Target sequence, a bacterial TIGR04076 family protein: MRDPMLTAFAKEMLKMSDEDIEKVPPEQEQDFKNAMANFAKYRLVAEVAQARYCAAGVHVGQKLVLNGVQIDGDASDCPLCVGLIAPLERAWAVFLDRCYKNRDLTAPLGGVRCADPGLDAGGLGSVLFDVRIEEIG

Starting sequence, a 63-residue minibinder: PKRNLKGLTAAEVEERLDKIEEAMLAQIKKENDEADSEAERQRIIDENQELFNALKFFLEGKA

Modelled complex:
Amino acid sequence: MRDPMLTAFAKEMLKMSDEDIEKVPPEQEQDFKNAMANFAKYRLVAEVAQARYCAAGVHVGQKLVLNGVQIDGDASDCPLCVGLIAPLERAWAVFLDRCYKNRDLTAPLGGVRCADPGLDAGGLGSVLFDVRIEEIG
Amino acid sequence: PKRNLKGLTAAEVEERLDKIEEAMLAQIKKENDEADSEAERQRIIDENQELFNALKFFLEGKA
């Protein structure tokens, strides 16, 4: 890592050693710089499009908002059901790649389903999220 | 004292931001000393300030 500002951030926020900072390749440093800039401008939003018999109390119109590496608890009005963690992480992985590589953040992401397979498949409830990337602000 | 989602108090955020800002200002000075136009100097300031603001957003627990 060669950028003095990113180096100071790595020491002060991440508590990285000088040895480990030196190991960061230029491409990974650029990816990190890109991601920080994009995390400040864009957020991932999963909005409930369909909900049926959800034990977590999820209903249509509720949102989970992910800012960078965190769930924004103040902007989110949807309960975080454990069955949503893996589906959301897959959508977040696409968002993360777009941020790192400066890809088209406006491209559609589509929908994700909770882990509950629904009544016809040995579960009970079903939840479908519509997932999009929004500008912050 | 209250801690943000990064586990930092407001005082700890400010202390760490002071060190990051110090690195930014030193880098702006170095790059401006090598720049050969006023437009290039303004671009250097703007780009470094944008990165600082993004790192601040992250340190404040907003990302």
């Amino acid at each position: 890592m060669r950028d003095p500002m990113l180096t100071a951030f790595a020491k002060e926020m991440l508590k990285m050693s000088d040895e480990d900072i030196e190991k960061v390749p230029p491409e990974q440093e650029q990816d990190f710089k890109n991601a920080m800039a994009n995390f400040a401008k864009y957020r991932l939003v999963a909005e409930v499009a369909q909900a049926r018999y959800c034990a977590a109390g999820v209903h249509v119109g509720q949102k989970l908002v992910l800012n960078g590496v965190q769930i924004d608890g103040d902007a989110s009005d949807c309960p975080l059901c454990v069955g949503l963690i893996a589906p959301l992480e897959r959508a977040w992985a696409v968002f993360l790649d777009r941020c790192y590589k400066n890809r088209d953040l406006t491209a559609p992401l589509g929908g994700v389903r909770c882990a509950d397979p629904g009544l016809d498949a040995g579960g009970l409830g079903s939840v479908l999220f519509d997932v999009r990337i929004e500008e912050i602000g | 004292p209250k801690r943000n989602l990064k586990g930092l108090t407001a005082a700890e955020v400010e202390e760490r931001l002071d060190k990051i800002e110090e690195a930014m200002l030193a880098q702006i000075k170095k790059e401006n000393d090598e720049a050969d136009s006023e437009a290039e100097r303004q671009r250097i300031i703007d780009e470094n300030q944008e990165l600082f603001n993004a790192l601040k957003f992250f340190l404040e627990g907003k990302a």

The site is largely greasy. The target's helices present Pro4, Met5, Leu6, Phe9, Met13, Met36 and Phe39, bordered by charged Glu12, Lys33 and Lys41, while its loops add Asp3, Val69, Gln70, Asp72, Asp74 and Ile136. The binder meets it with two helices and both terminal loops. Every structure and effect here is predicted, and none rests on measured binding.

Each mutant is compared with the parent sequence, the best design up to that point. Mutations are always in the binder.

## Mutant 1: positions 61 and 63

In the C-terminal loop, glycine 61 to proline and alanine 63 to leucine come out far behind in the prediction. The parent's Gly61 makes a backbone hydrogen bond to target Gln70, while Ala63 only grazes the site. Proline restricts the backbone and lacks an amide hydrogen, but with no reliable model of this complex, the cause stays open.

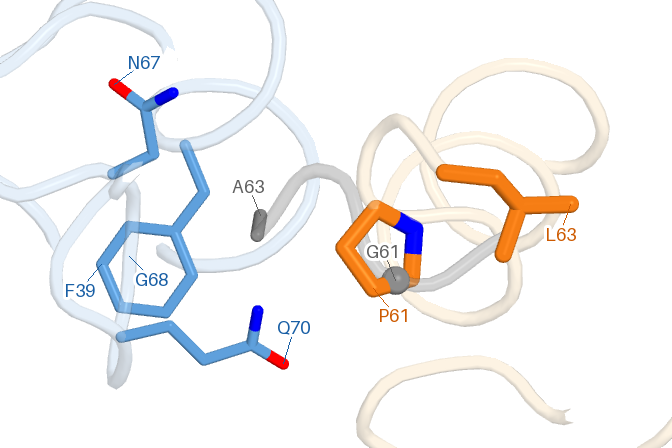
Glycine 61 to proline and alanine 63 to leucine, overlaid on the parent's pose near target Phe39, Asn67, Gly68 and Gln70, with old side chains gray, new ones orange and the target blue. Only one of the repeated predictions is pictured each time, with dashes for its possible hydrogen bonds; only those that persist from model to model count as bonds in the text.

## Mutant 2: positions 55 and 59

With leucine 55 to isoleucine and leucine 59 to phenylalanine in helix 2, predicted affinity falls sharply. Ile55 keeps target Met5, Phe9 and Met36 but loses Leu6. Phe59 adds target Glu12 to its contacts with Phe9 and Met13, while binder Phe58 loses target Val69. Shape may matter here as much as greasiness.

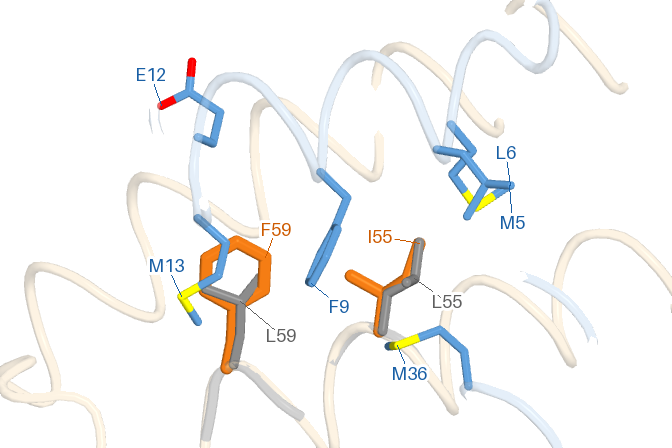
Leucine 55 to isoleucine and leucine 59 to phenylalanine, with target Met5, Leu6, Phe9, Glu12, Met13 and Met36.

## Mutant 3: positions 19 and 55

Lysine 19 to arginine in helix 1, paired with leucine 55 to isoleucine, is predicted to bind worse. Arg19 preserves the salt bridge to target Glu12, whereas Ile55 again misses target Leu6. Suspicion falls on isoleucine, which branches close to the backbone, though it is never tested alone.

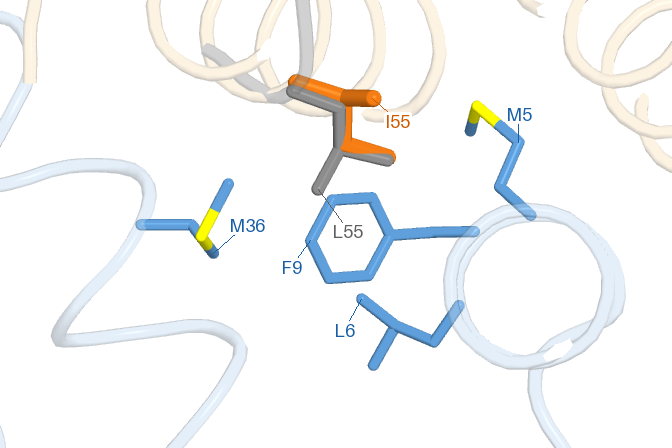
Leucine 55 to isoleucine, with target Met5, Leu6, Phe9 and Met36.

## Mutant 4: positions 6 and 24

Lysine 6 to alanine in the N-terminal loop and methionine 24 to lysine in helix 1 score far below the parent. Lys6 lies against target Met13 and hydrogen-bonds to Gln70; alanine is too short to do either well. Lys24 still meets target Met5, but brings a charge to a greasy contact.

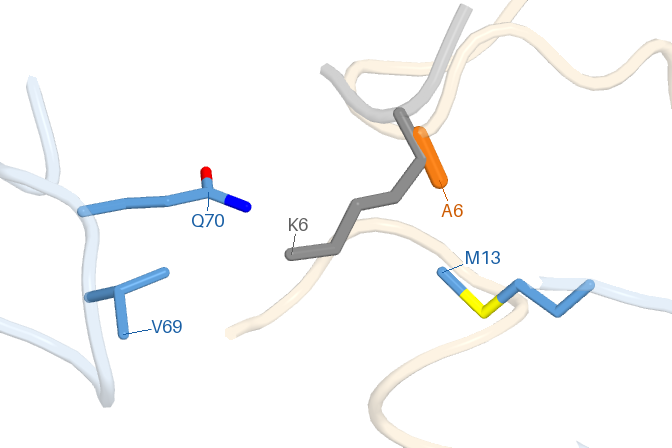
Lysine 6 to alanine, with target Met13, Val69 and Gln70.

## Mutant 5: positions 19 and 27

Together, lysine 19 to glutamine and glutamine 27 to arginine in helix 1 are expected to hurt. Neutral Gln19 gives up the salt bridge to target Glu12. Arg27 stays on target Pro4 and forms a bridge to Asp3, so a new charge pair does not guarantee a gain.

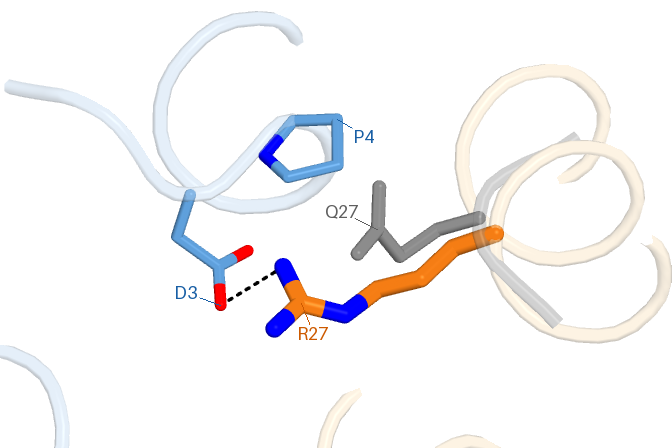
Glutamine 27 to arginine, with target Asp3 and Pro4.

## Mutant 6: positions 54 and 63

Predicted affinity falls steeply with alanine 54 to histidine in helix 2 and alanine 63 to serine in the tail. Ala54 sits against target Met36, perhaps leaving no room for a ring. The mutant's placement is too uncertain to confirm this or to assess Ser63.

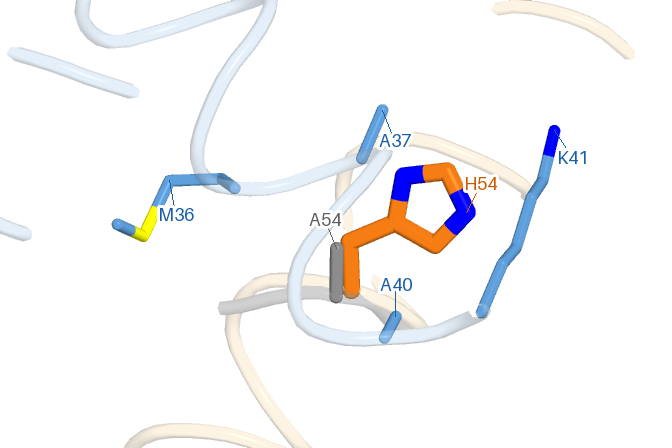
Alanine 54 to histidine, with target Met36, Ala37, Ala40 and Lys41.

## Mutant 7: positions 52 and 57

Phenylalanine 52 to methionine and phenylalanine 57 to leucine, both in helix 2, leave the design far behind in the prediction. Met52 retains target Met5. Phe57 spans target Phe39, Ala40 and Ile136, but Leu57 reaches only Ala40, suggesting that this patch needs the ring's breadth.

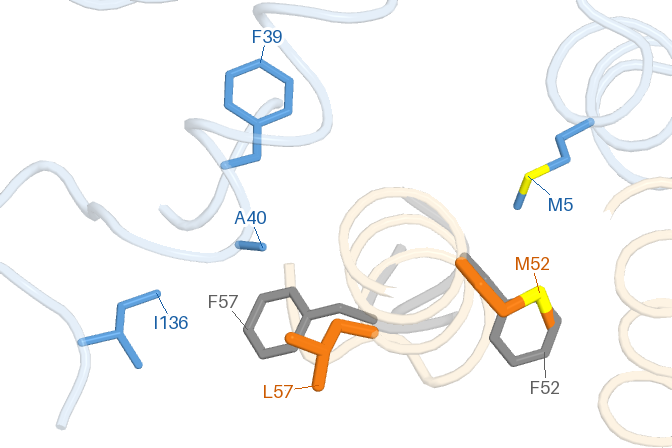
Phenylalanine 52 to methionine and phenylalanine 57 to leucine, with target Met5, Phe39, Ala40 and Ile136.

## Mutant 8: positions 5 and 48

Leucine 5 to lysine in the N-terminal loop and asparagine 48 to lysine in helix 2 come out ahead in the prediction. Lys5 keeps leucine's contact with target Gln70 and adds a salt bridge to Asp72, while Lys48 rests on target Met5 as asparagine did. The bridge plausibly outweighs losses elsewhere, including binder Lys6's hydrogen bond, though neither mutation is isolated. Both pass into the parent sequence.

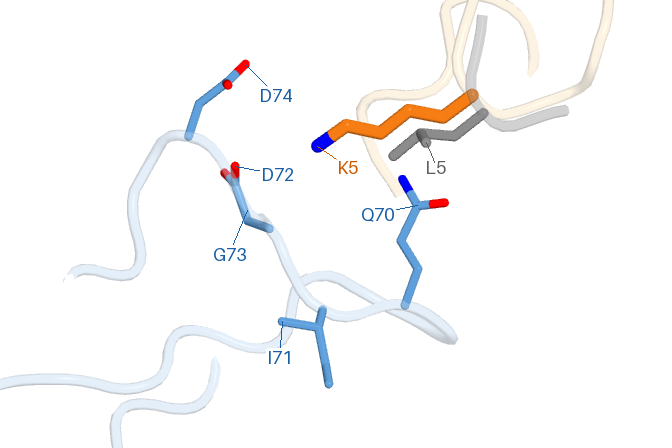
Leucine 5 to lysine, with the target loop from Gln70 to Asp74.

## Mutant 9: positions 6 and 51

Lysine 6 to phenylalanine in the N-terminal loop, with leucine 51 to tyrosine in helix 2, is predicted to bind much worse. Phe6 only brushes target Met13, where lysine packed. Tyr51 keeps target Met5 and Lys33 but loses Leu6, and binder Lys5 loses its salt bridge. The rings seem to fit poorly.

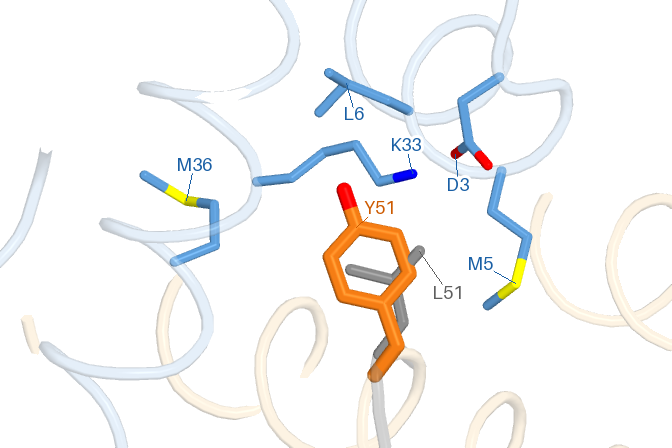
Leucine 51 to tyrosine, with target Asp3, Met5, Leu6, Lys33 and Met36.

## Mutant 10: positions 52 and 59

In helix 2, phenylalanine 52 to tyrosine and leucine 59 to tryptophan score far below the parent. Tyr52 all but leaves target Met5. Trp59 loses target Phe9 and keeps Met13, which trades binder Lys6 and Phe58 for helix 1 partners. The added bulk may force this rearrangement.

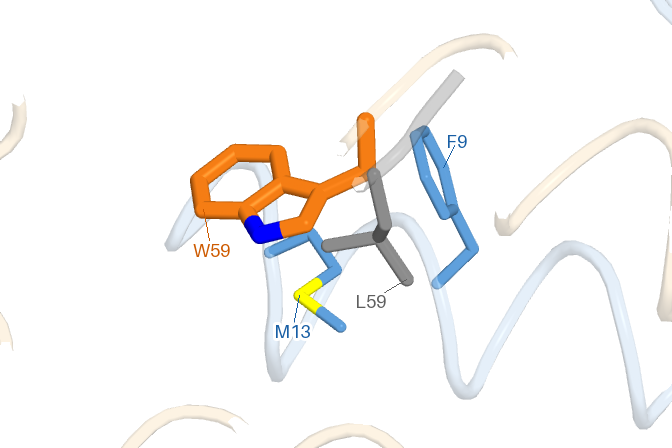
Leucine 59 to tryptophan, with target Phe9 and Met13.

## Mutant 11: positions 27 and 61

Glutamine 27 to glutamate in helix 1 and glycine 61 to asparagine in the tail are expected to hurt badly. Glu27 stays on target Pro4, perhaps uncomfortably near acidic Asp3. Asn61 replaces the backbone bond to target Gln70 with a side-chain bond, and binder Phe58 loses target Met13 and Val69. The tail may need glycine's flexibility.

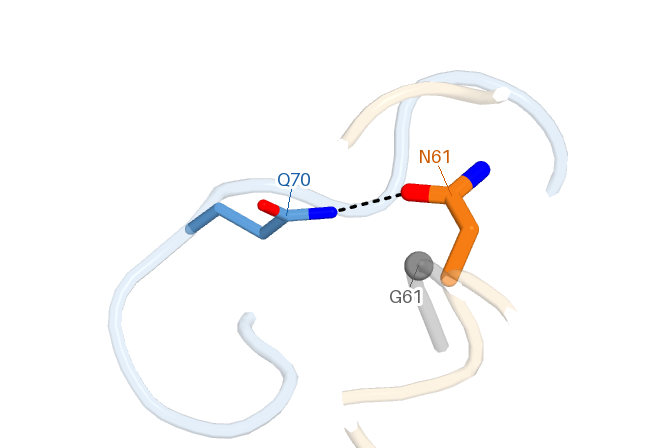
Glycine 61 to asparagine, with target Gln70.

## Mutant 12: positions 48 and 51

Lysine 48 to arginine and leucine 51 to tryptophan in helix 2 make predicted affinity fall sharply. Arg48 trades target Met5 for a salt bridge to Asp3. Trp51 keeps leucine's partners, but binder Ala54, Leu55 and Phe57 each lose a contact, as if the larger ring props the helix away.

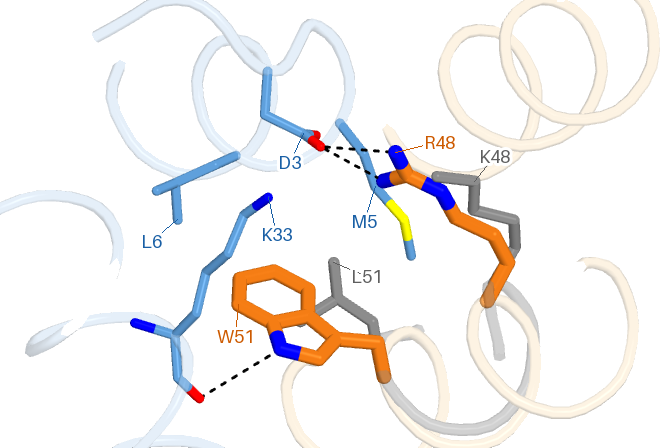
Lysine 48 to arginine and leucine 51 to tryptophan, with target Asp3, Met5, Leu6 and Lys33.

## Mutant 13: positions 10 and 30

Alanine 10 to aspartate and lysine 30 to isoleucine in helix 1 come out about level in the prediction. Neither position touches the target consistently, before or after, which probably explains the tolerance. The parent sequence stays.

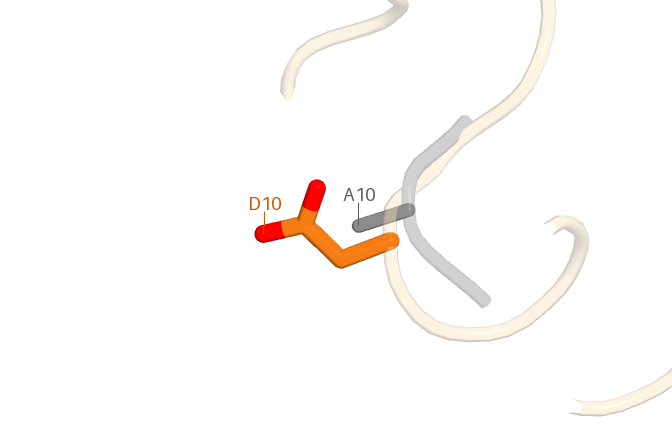
Alanine 10 to aspartate, with no target residue near enough to draw.

## Mutant 14: positions 27 and 55

Glutamine 27 to glutamate, now with leucine 55 to valine, is predicted to bind far worse. Glu27 still meets target Pro4. The shorter Val55 keeps target Phe9 but loses Leu6 and Met36, likely leaving a gap in the greasy core.

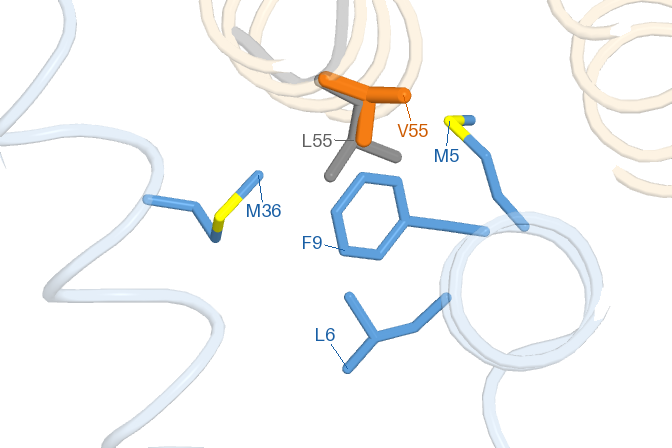
Leucine 55 to valine, with target Met5, Leu6, Phe9 and Met36.

## Mutant 15: positions 55 and 57

Leucine 55 to lysine and phenylalanine 57 to leucine score far below the parent. No dependable arrangement emerges, so the new contacts are unknown. Putting a charge among target Leu6, Phe9 and Met36 is probably costly, as is removing the ring from Phe39 and Ile136.

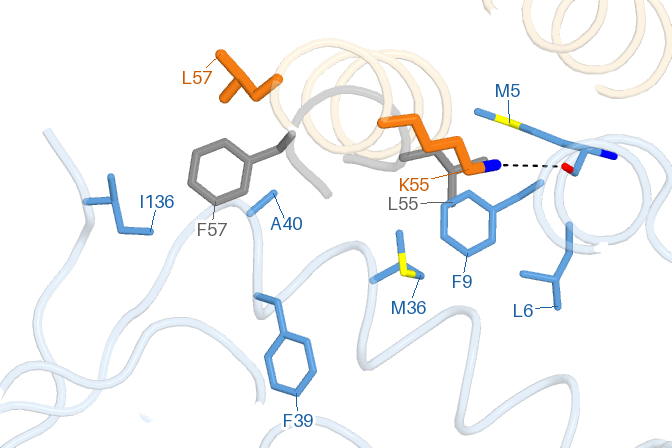
Leucine 55 to lysine and phenylalanine 57 to leucine, with target Met5, Leu6, Phe9, Met36, Phe39, Ala40 and Ile136.

## Mutant 16: positions 16 and 58

With arginine 16 to isoleucine in helix 1 and phenylalanine 58 to tyrosine in helix 2, predicted affinity rises. Ile16 keeps target Glu12, gains Met13 and removes a positive charge near target Lys15. Tyr58 holds target Phe9 and Met36, exchanging Met13 and Val69 for Phe39. Binder Lys5 and Lys6 gain hydrogen bonds to target Gln70 as Gly61 loses its own. Relieved repulsion and new packing may both contribute, and both mutations join the parent sequence.

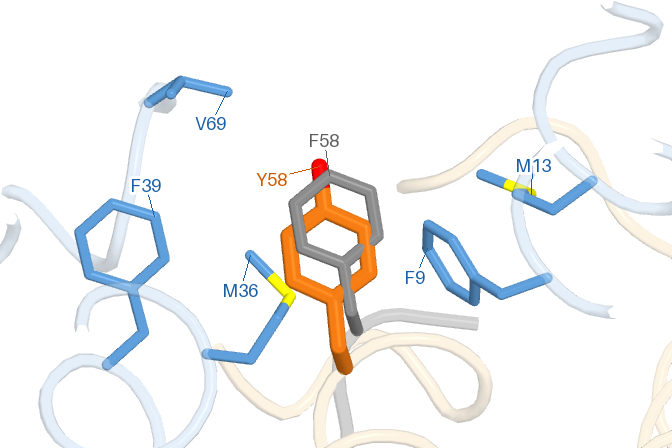
Phenylalanine 58 to tyrosine, with target Phe9, Met13, Met36, Phe39 and Val69.

## Mutant 17: positions 5 and 51

Lysine 5 back to leucine, with leucine 51 to glutamine, comes out behind in the prediction. Leu5 keeps the backbone bond to target Gln70 but forfeits salt bridges to Asp72 and Asp74. Gln51 stays on target Met5 and hydrogen-bonds to Asp3, but loses Leu6 and Lys33. Either loss could be responsible.

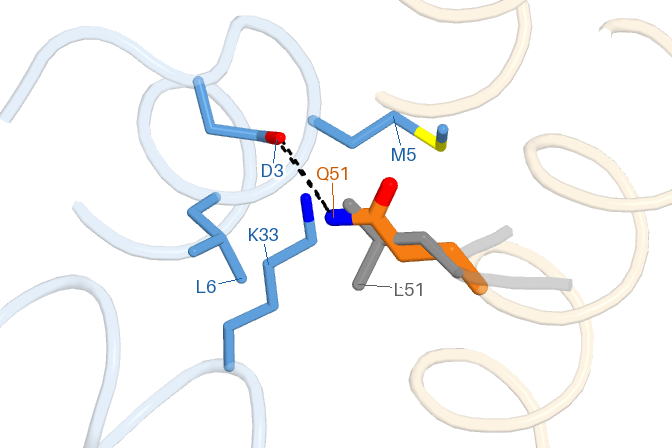
Leucine 51 to glutamine, with target Asp3, Met5, Leu6 and Lys33.

## What the target wants

The best design is mutant 16, which carries Lys5, Ile16, Lys48 and Tyr58. It has a confidently modelled interface and is predicted to bind far better than the start.

Final sequence: PKRNKKGLTAAEVEEILDKIEEAMLAQIKKENDEADSEAERQRIIDEKQELFNALKFYLEGKA

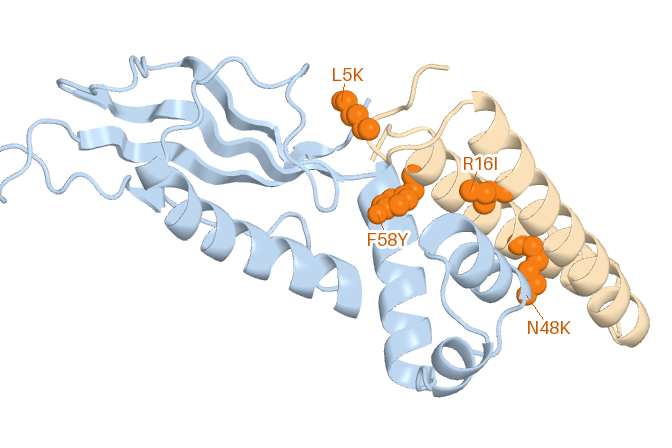
The final complex, with the target pale blue, the binder pale orange and side chains that differ from the start as orange spheres.

The predictions favor a closely fitted greasy face on the binder's helix 2: leucines at 51, 55 and 59 against target Met5, Leu6, Phe9, Met13 and Met36, phenylalanines at 52 and 57, and tyrosine at 58. On helix 1 they favor uncharged Ile16 by target Met13, with Met24 on target Met5. At the rim, they favor lysines at binder 5, 6, 19 and 48, with Lys5 reaching target Asp72 and Asp74.

Since mutations come in pairs, each preference is an inference. The predictions argue against rings at binder 51 and 59, isoleucine, valine or lysine at 55, a smaller side chain at 57, glutamate at 27, and replacing Ala54 or Gly61. They also discourage giving up core packing for a polar contact with target Asp3.